# Mutating an Antibody Fv Against VPS28-1

The target was vacuolar protein sorting-associated protein 28 homolog 1 (VPS28-1) from Arabidopsis thaliana.

Target sequence: MEVKLWNDKREREMYENFAELYAIIKATEKLEKAYIRDLISPSEYETECQKLIVHFKTLSASLKDMVPNIERFAETYKMDCSAAVYRLVTSGVPATVEHRAAASASTSSSASVVAECVQNFITSMDSLKLNMVAVDQVYPLLSDLSASLNKLSILPPDFEGKIKMKEWLLRLSKMGASDELTEQQARQLHFDLESSYNSFMAALPNAGN

Starting Fv, numbered sequentially along each chain: VH: QVQLVQSGAEVKKPGASVKVSCKASGYTFTSYGINWVRQAPGQGLEWMGWISAYEGNTNYAQKVQGRVTMTADTSTSTAYMDLRSLRSDDTAVYYCARDRGWLPYYGMDVWGQGTTVTVSS VL: DIVMTQTPLSLSVTPGQPASISCKSSQSLLHSDGKTYLYWYLQKPGQPPQLLIYEVSNRFSGVPDRFSGSGSGTDFTLKISRVEAEDVGIYYCMQSIQLPLTFGQGTKVEIK

Here is the predicted structure of the unmutated complex.
Amino acid sequence: MEVKLWNDKREREMYENFAELYAIIKATEKLEKAYIRDLISPSEYETECQKLIVHFKTLSASLKDMVPNIERFAETYKMDCSAAVYRLVTSGVPATVEHRAAASASTSSSASVVAECVQNFITSMDSLKLNMVAVDQVYPLLSDLSASLNKLSILPPDFEGKIKMKEWLLRLSKMGASDELTEQQARQLHFDLESSYNSFMAALPNAGN
Amino acid sequence: QVQLVQSGAEVKKPGASVKVSCKASGYTFTSYGINWVRQAPGQGLEWMGWISAYEGNTNYAQKVQGRVTMTADTSTSTAYMDLRSLRSDDTAVYYCARDRGWLPYYGMDVWGQGTTVTVSS
Amino acid sequence: DIVMTQTPLSLSVTPGQPASISCKSSQSLLHSDGKTYLYWYLQKPGQPPQLLIYEVSNRFSGVPDRFSGSGSGTDFTLKISRVEAEDVGIYYCMQSIQLPLTFGQGTKVEIK
Repeated sequence: MEVKLWNDKREREMYENFAELYAIIKATEKLEKAYIRDLISPSEYETECQKLIVHFKTLSASLKDMVPNIERFAETYKMDCSAAVYRLVTSGVPATVEHRAAASASTSSSASVVAECVQNFITSMDSLKLNMVAVDQVYPLLSDLSASLNKLSILPPDFEGKIKMKEWLLRLSKMGASDELTEQQARQLHFDLESSYNSFMAALPNAGN
Repeated sequence: QVQLVQSGAEVKKPGASVKVSCKASGYTFTSYGINWVRQAPGQGLEWMGWISAYEGNTNYAQKVQGRVTMTADTSTSTAYMDLRSLRSDDTAVYYCARDRGWLPYYGMDVWGQGTTVTVSS
Repeated sequence: DIVMTQTPLSLSVTPGQPASISCKSSQSLLHSDGKTYLYWYLQKPGQPPQLLIYEVSNRFSGVPDRFSGSGSGTDFTLKISRVEAEDVGIYYCMQSIQLPLTFGQGTKVEIK
């Protein structure tokens, strides 16, 4: 008697996903080292790092049942990629963004919530730049952003970002999961995210300019 | 039924090598990691290493690093442990054990019957 | 390497009476993923080890409910509510919070 076999397509997709996970972690490590060594400009670094972070989040979600802990994956395979693991798993934002967030945040426990908000803003805006405009791609991003903004007690209940994201979530909830934002809707969402992000940064203690 | 069947007992002289086989049946071999654990006479359990049955990557205990090679043959659903430069303190029962997951962290739910390796001059 | 220390190393129990085995780790077994990576195995005479308890307190399939695990951080306990003749053997705790995997020294449980 044979155990139920995986079909060839599912096995190939799993191989490809694991290889991609390994490649993303290695590429992020090399990118982090290039940035520290001044081999790449801060703006080029930030762009490439954000692409890797977005792809990592998508892939790790699809592999959650099989690789529930990315740190253990890296430890087992002796990847020696501590900078990448920190960036992808712990921080979730490029080093350039993390530095700006730290410079504007107080040294209280709220600093981690501020970092979460920045992470969600940047992920949402950059996902739109990568043309991720399907409702089932956008809704989770805005939901995470809205939740993180609600955690931050220094923001008033009528903060622009909270209001705008709730309005967008309502719009998206009326659409089908595979529907895509129109070009006009995507441009408006990007503008609303940028406007809300600027207002968020201005609302932080010691933001300075 | 899920089982791991190991090769038979071996008697070796110091300096020789031994290769223990571990044939899996009753489950998808490539979906679970394989650990190797040994037990010297009258002693406790000692982890020797792990192999991914899927891509063949390994992690070895420091004590045996450089002397051990673990491999897996997916076409025969068989894992192997090759231990070289044998010493008398390598005398033990060697077990292969399936991890509950891909990585070696989730507990060893299926064990082979053990292979006794005796190293004596 | 994480040192796992079991007490007692030997335990003689009258049938039907409870038994308790302690396992201490040299550092916390709680991972940042919220799981605690502590396992219990039984090695009956002449047999390979078998999994009893995974992740501190979960009984593995087919393990009688007289076996229970508890603990957190660095301190763990395996209890047998009513020891039976088939429970004779050596009990090992194991950590998998990091490689290498390490086992306690073992606790031999005997009848009488």

All structures and outcomes described here were predicted by computation, and none was measured in an assay.

## Mutant 1

Changing VH Pro104 to Asn in CDR-H3 left predicted binding equally poor. Neither Fv could be placed reliably on the target, and the starting design remained the template for further mutation.

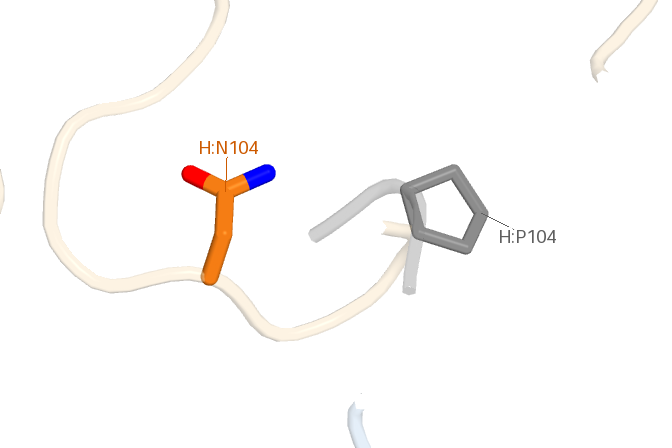
VH Pro104 to Asn, with the old side chain gray and the new one orange; target residues, blue in close-ups, are too distant to appear. Dashes in these pictures mark polar contacts in a single prediction; the text goes by what most predictions agree on, which may be fewer bonds.

## Mutant 2

VH Trp102 to Leu and Pro104 to Gln made no difference to the calculation. With a smaller hydrophobic side chain and no proline in CDR-H3, the Fv still lacked a defined binding mode, and the template was kept.

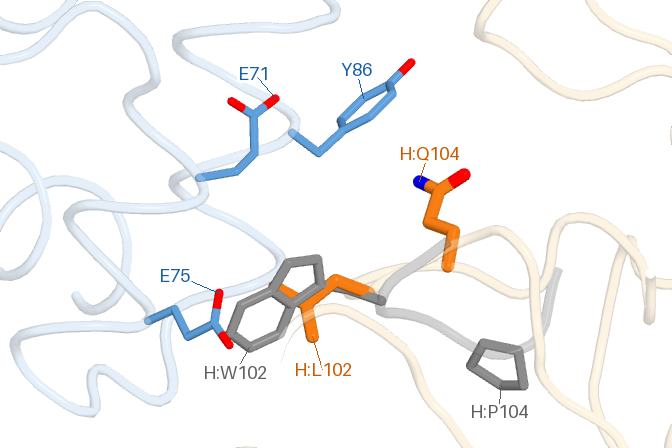
VH Trp102 to Leu and Pro104 to Gln, with target Glu71, Glu75 and Tyr86.

## Mutant 3

VH Thr28 to Lys, VL Ser32 to Arg and VL Leu99 to Tyr brought no predicted gain. Positive charges in CDR-H1 and CDR-L1 and a ring in CDR-L3 left the docking uncertain, and none was retained.

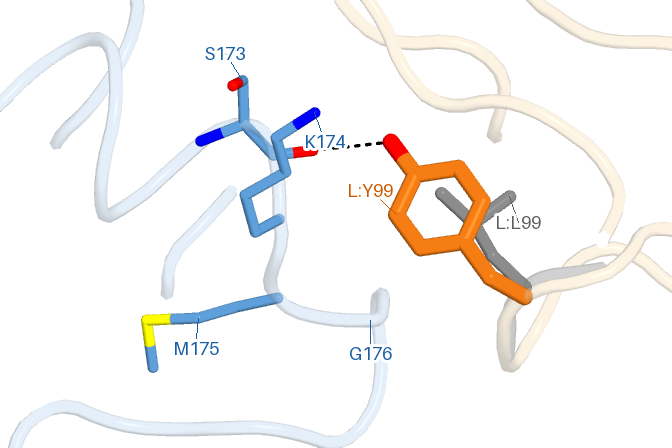
VL Leu99 to Tyr, with target Ser173, Lys174, Met175 and Gly176.

## Mutant 4

With VH Thr28 to Lys and, in CDR-H2, Glu55 to Tyr, the Fv was expected to bind as poorly as before. No trustworthy contacts emerged, so the template stood.

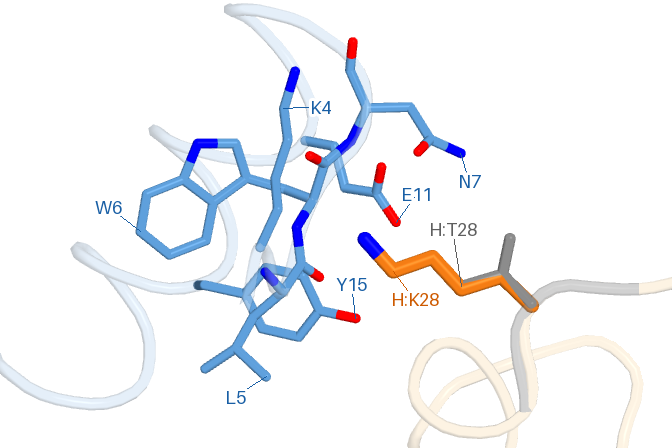
VH Thr28 to Lys, with target Trp6, Asn7, Glu11 and Tyr15.

## Mutant 5

VH Thr28 to Lys and Asn57 to Tyr left the prediction just as poor. The new aromatic ring in CDR-H2 did not settle the orientation of the Fv. This mutant nevertheless became the template, without evidence that either mutation helped.

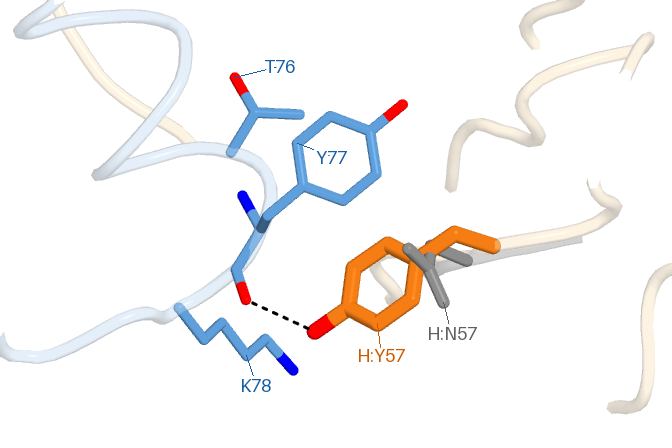
VH Asn57 to Tyr, with target Thr76, Tyr77 and Lys78.

## Mutant 6

VH Thr30 to His and Tyr57 to Phe were combined with VL His31 to Gln, Ser96 to Trp and Gln98 to Arg, and the calculation was indifferent. Altering four loops produced no credible complex, and the set was dropped.

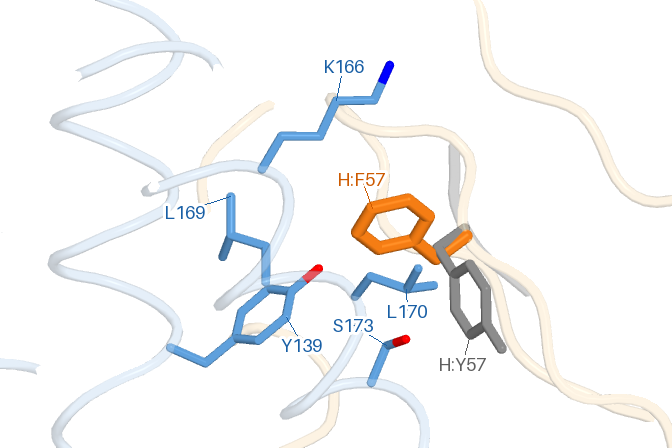
VH Tyr57 to Phe, with target Tyr139, Lys166, Leu169 and Leu170.

## Mutant 7

VH Tyr57 to Asn, VH Asn59 to Asp and VL Gln98 to Lys were neither favored nor disfavored by the calculation. The position of the Fv remained unresolved, and the template was unchanged.

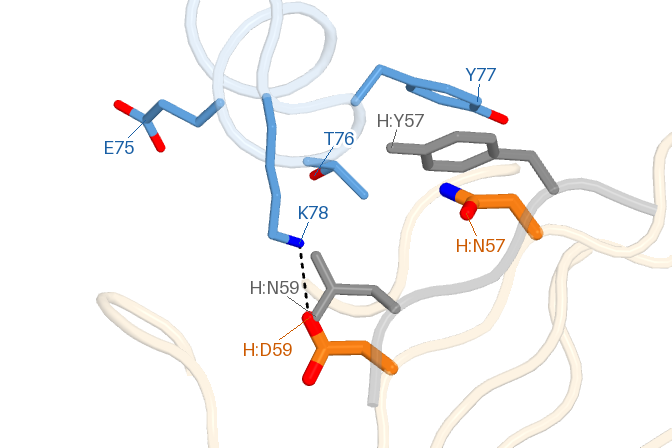
VH Tyr57 to Asn and Asn59 to Asp, with target Glu75, Thr76, Tyr77 and Lys78.

## Mutant 8

VH Lys28 to Thr, Ser31 to Thr, Tyr54 to Ser and Asn59 to Asp, together with VL Gln98 to Lys, were predicted to improve binding. All five entered the template.

A defined interface now appeared. In CDR-H1, VH Thr28 lay against target Glu11 and VH Thr31 against target Met66. In CDR-H2, VH Ser54 met target Tyr15, while the carboxylate of VH Asp59 formed a salt bridge with target Lys78, a loop residue. VL Lys98 in CDR-L3 only grazed target Arg72.

The charge pair plausibly helped orient the Fv. However, VH Asp59 and VL Lys98 had not sufficed in mutant 7, which lacked VH Tyr57, so the gain belonged to the combination.

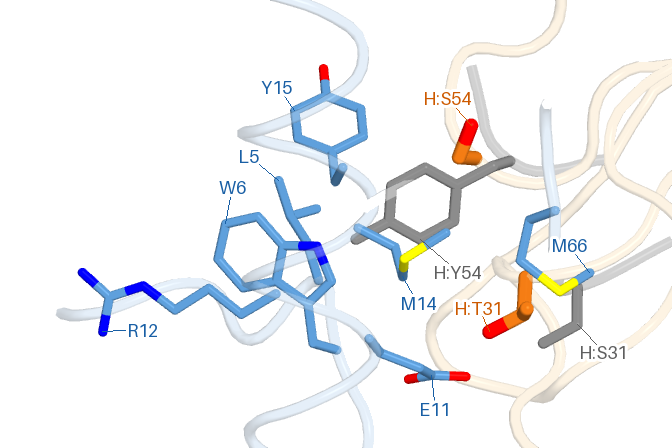
VH Tyr54 to Ser and Ser31 to Thr, with target Glu11, Met14, Tyr15 and Met66.

## Mutant 9

After VH Thr31 to Leu, Ser54 to Tyr and Trp102 to Phe, the modelled interface improved, and this mutant became the template.

VH Leu31 reached target Met14 as well as Met66, two flexible, nonpolar partners suited to leucine. Where serine had touched only target Tyr15, VH Tyr54 covered target Met14, Tyr15 and Phe18 and hydrogen-bonded to the backbone of the first two. VH Phe102 stayed against target Phe18 and Met66 but gave up the tryptophan's contacts with target Met14 and Val67 and a main-chain hydrogen bond to Met66.

Elsewhere, VL His31 gained a hydrogen bond to target Arg72, while VH Tyr32, Ser77 and Tyr106 lost contact with target Met66, Asn7 and Pro68, respectively. Better coverage of the hydrophobic helical surface may have outweighed these losses, although no mutation was tested alone.

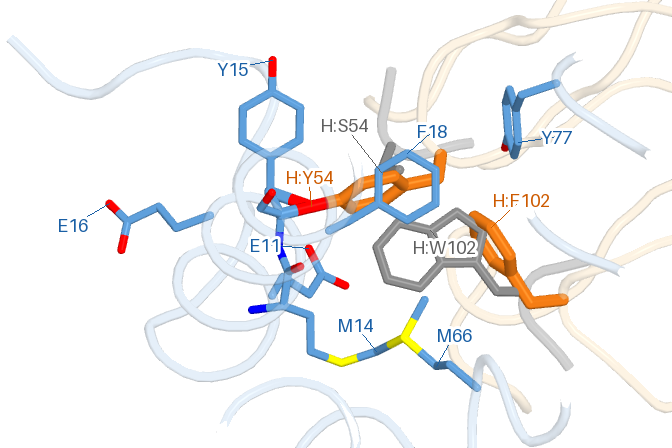
VH Trp102 to Phe and Ser54 to Tyr, with target Met14, Tyr15, Phe18 and Met66.

## Mutant 10

VH Asp59 to Gln was predicted to be tolerated, with no clear gain, and was not adopted. The salt bridge to target Lys78 gave way to a hydrogen bond with the backbone of target Thr76. VH Thr30 and Trp50 picked up target Tyr15 and Tyr77, respectively, whereas hydrogen bonds from VH Tyr54 to target Met14 and from VL His31 to target Arg72 disappeared. The salt bridge thus appeared replaceable by a neutral polar contact.

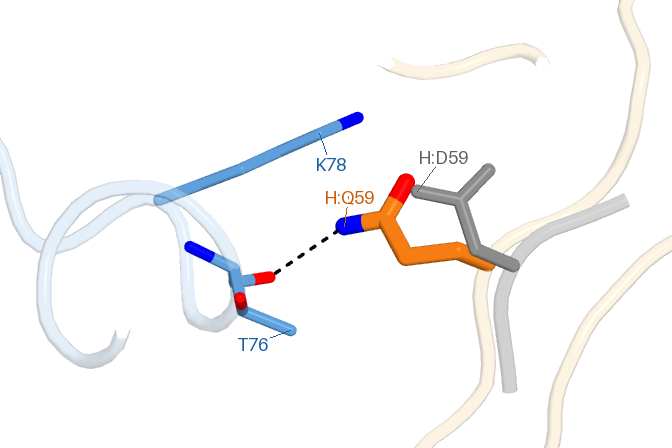
VH Asp59 to Gln, with target Thr76 and Lys78.

## Mutant 11

VH Leu31 to Arg, Tyr54 to Leu and Glu55 to Tyr left predicted binding about the same, and the template stayed.

VH Arg31 still touched target Met14 and Met66, as its long aliphatic stem would allow. VH Leu54 preserved the tyrosine's packing but, having no hydroxyl, lost its hydrogen bonds. VH Glu55 had rested against target Phe18 and Tyr77 and hydrogen-bonded to the latter. Its replacement lay against target Tyr15 and Phe18 and bonded to the backbone of Tyr15 and Ala19. VH Pro104 also met target Thr76, while VL His31 lost its bond to target Arg72. Gains and losses apparently cancelled.

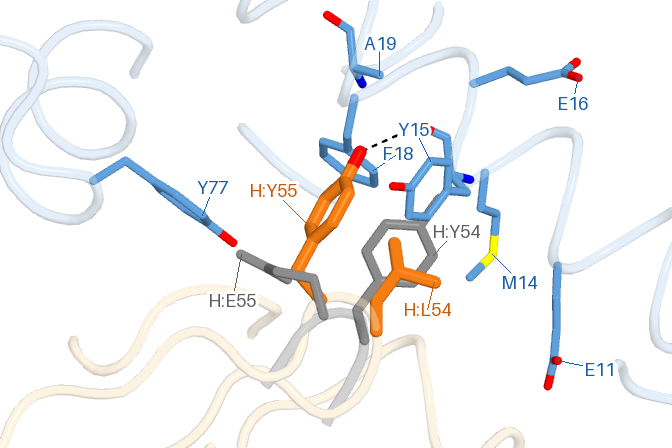
VH Tyr54 to Leu and Glu55 to Tyr, with target Met14, Tyr15, Phe18, Ala19 and Tyr77.

## Mutant 12

VH Leu31 to Arg and Glu55 to Asn were roughly neutral in the calculation and were not kept. VH Arg31 held target Met66 but not Met14, and VL His31 again lost its bond to target Arg72. The shorter VH Asn55 gave up the glutamate's packing yet retained the hydrogen bond to target Tyr77, suggesting that this bond did not require a charge.

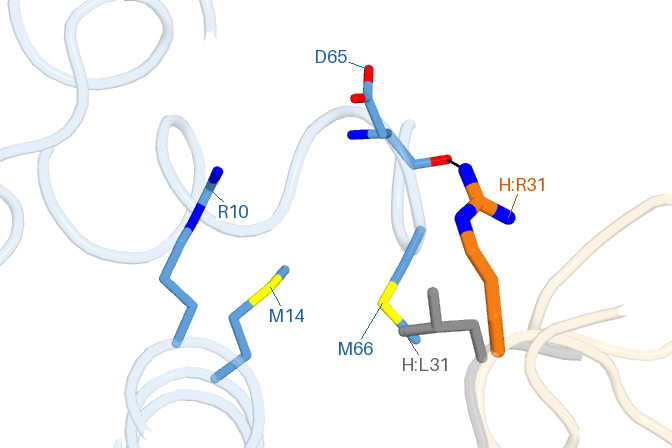
VH Leu31 to Arg, with target Arg10, Met14, Asp65 and Met66.

## Mutant 13

With VH Leu31 to Arg, Tyr54 to Leu and Gly56 to Lys, the Fv was expected to be a far stronger binder, and it became the template.

VH Arg31 released target Met14, stayed against Met66 and added a hydrogen bond to the backbone of target Asp65, which a leucine side chain cannot make. VH Leu54 settled against target Glu11, Met14 and Tyr15, giving up Phe18 and the tyrosine's hydrogen bonds. New packing also joined VH Glu55 to target Tyr15, VH Leu103 to target Tyr77 and VL His31 to target Glu71. VH Lys56, like the glycine, had no lasting contact with the target.

Mutant 11 had also carried VH Arg31 and Leu54, so that pair did not guarantee a gain. Keeping VH Glu55 may have mattered, or VH Lys56 may have reshaped CDR-H2, but the contacts did not fully explain so large an effect.

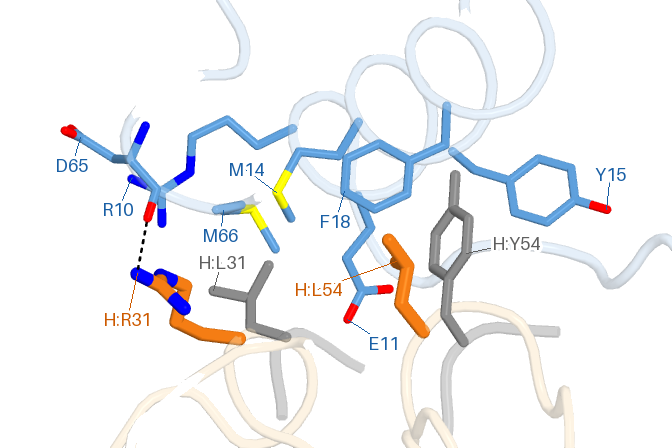
VH Tyr54 to Leu and Leu31 to Arg, with target Glu11, Met14, Tyr15, Asp65 and Met66.

## Mutant 14

VH Thr30 to Lys and VL Asn58 to Asp were predicted to impair binding and were discarded. VH Thr30 had nestled against target Glu11 and hydrogen-bonded to it. The lysine found no stable partner, and VH Leu54 also lost touch with that glutamate. VL residue 58 in CDR-L2 made no persistent contact in either form, so the visible losses centered on target Glu11, although an indirect VL effect remained possible.

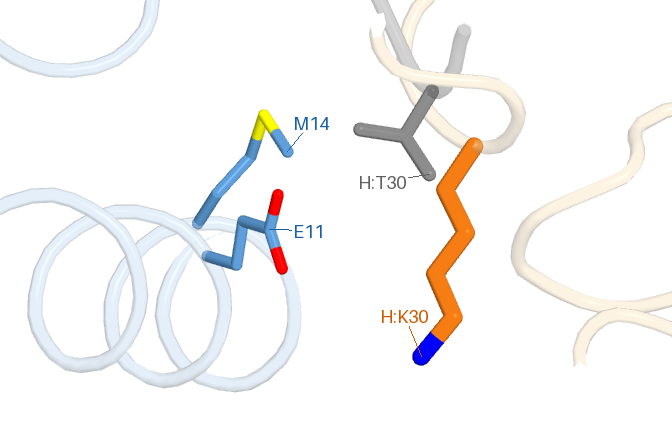
VH Thr30 to Lys, with target Glu11 and Met14.

## Mutant 15

When VH Thr28 to Pro, Thr30 to Lys and Lys56 to Gly were combined, the modelled interface deteriorated, and the template was retained. VH Lys30 replaced the threonine's contacts with a salt bridge to target Glu11, while VH positions 28 and 56 had no steady partner before or after. VH Arg31 shifted from target Met66 to Met14, and VH Leu54 lost target Glu11 and Met14. The new charge pair apparently failed to repay the disturbed packing.

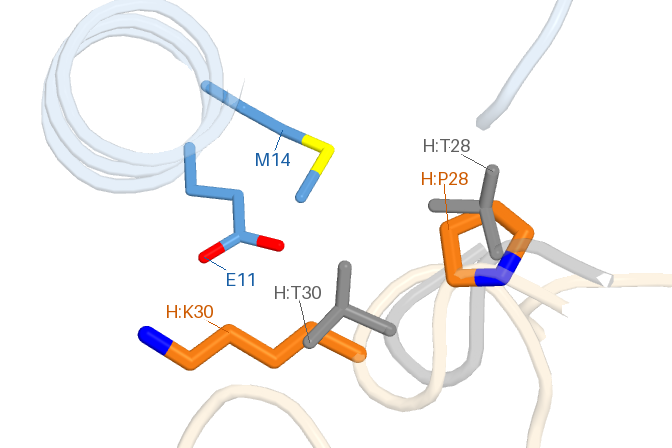
VH Thr30 to Lys and Thr28 to Pro, with target Glu11 and Met14.

## Mutant 16

VH Thr30 to Lys, with VL Lys35 to Tyr and Asn58 to Asp, was disfavored by the calculation and set aside. VH Lys30 both touched target Glu11 and formed a salt bridge with it, but VH Leu54 again lost that residue. Neither mutated VL position engaged the target, although VL His31 moved its packing from target Glu71 to Glu75 and VL Tyr37 met target Arg72. Because mutant 14 shared both VH Lys30 and VL Asp58, their effects could not be separated.

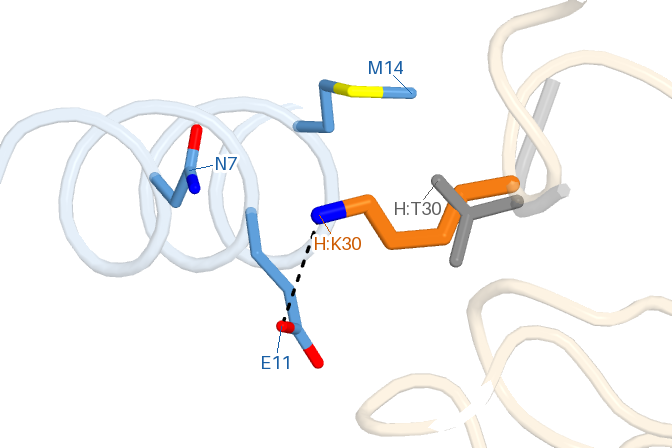
VH Thr30 to Lys, with target Asn7, Glu11 and Met14.

## Mutant 17

VH Thr30 to Lys, Lys56 to Gly and Val110 to Tyr were predicted to be tolerated, roughly matching the template without replacing it. VH Lys30 again lay against target Glu11 in a salt bridge, and VH positions 56 and 110, the latter in CDR-H3, made no stable contact in either form. VH Leu54, VH Leu103 and VL His31 lost their packing with target Glu11, Tyr77 and Glu71, respectively. The contacts did not explain why these losses cost so little, but VH Lys30 was evidently not always damaging, nor VH Lys56 indispensable.

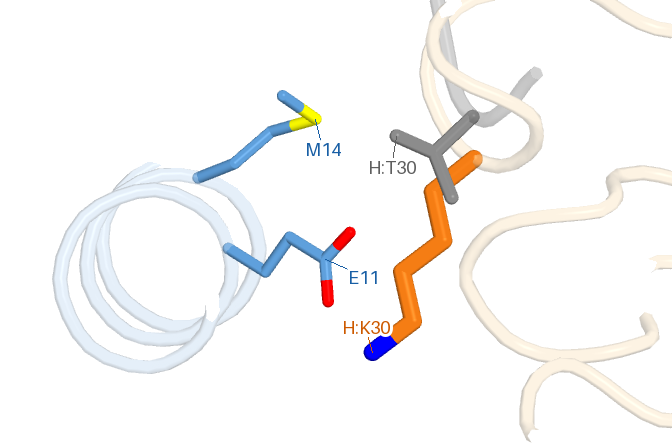
VH Thr30 to Lys, with target Glu11 and Met14.

## The final design and what the target wants

Mutant 13 was the best design overall, predicted to bind far better than the starting Fv, with moderate confidence in its modelled interface. It carried VH Ser31 to Arg, Tyr54 to Leu, Gly56 to Lys, Asn57 to Tyr, Asn59 to Asp and Trp102 to Phe, plus VL Gln98 to Lys.

Final sequence: VH: QVQLVQSGAEVKKPGASVKVSCKASGYTFTRYGINWVRQAPGQGLEWMGWISALEKYTDYAQKVQGRVTMTADTSTSTAYMDLRSLRSDDTAVYYCARDRGFLPYYGMDVWGQGTTVTVSS VL: DIVMTQTPLSLSVTPGQPASISCKSSQSLLHSDGKTYLYWYLQKPGQPPQLLIYEVSNRFSGVPDRFSGSGSGTDFTLKISRVEAEDVGIYYCMQSIKLPLTFGQGTKVEIK

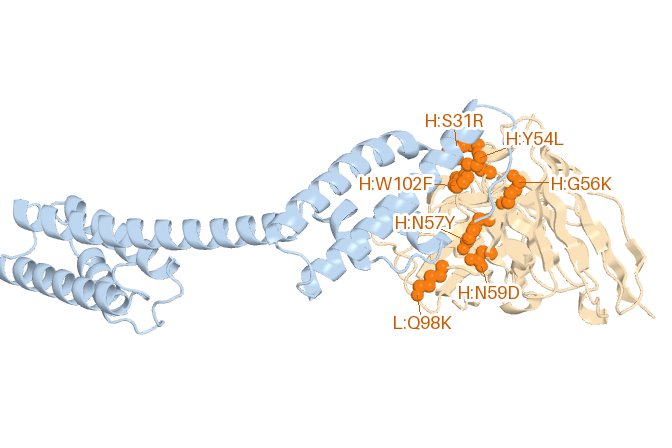
The final complex, with the target pale blue, the Fv pale orange and side chains that differ from the start as orange spheres.

The predictions favored nonpolar coverage of the target's helices. VH Leu54 covered target Met14 and Tyr15, VH Phe102 covered target Phe18 and Met66, and VH Leu103 lay among target Arg72, Phe73, Thr76 and Tyr77. The rings of VH Trp50 and Tyr57 added contacts with target Thr76 and Tyr77, respectively. At VH position 31, the best combination used arginine, which could both touch target Met66 and bond to the backbone of Asp65.

Polar partners completed the site: VH Thr30 for target Glu11, VH Glu55 for target Tyr77, VH Asp59 for target Lys78 and VH Tyr105 for target Thr76. Neutral replacements were tolerated at VH positions 55 and 59 in an earlier template. VL His31, Ser32 and Asp33 hydrogen-bonded to target Glu75, Glu71 and Asn69, respectively, and the backbone of VL Ser96 and Ile97 held target Arg72. These VL positions were never varied within a defined interface.

The calculations gave no reason to trade packing for an extra salt bridge, since no mutant with VH Lys30 surpassed the template. They also disfavored both mutants that paired it with VL Asp58. They favored keeping a small hydrogen-bonding residue at VH position 30 and judging CDR-H1 and CDR-H2 mutations in combination, because the same side chains fared differently with different neighbors.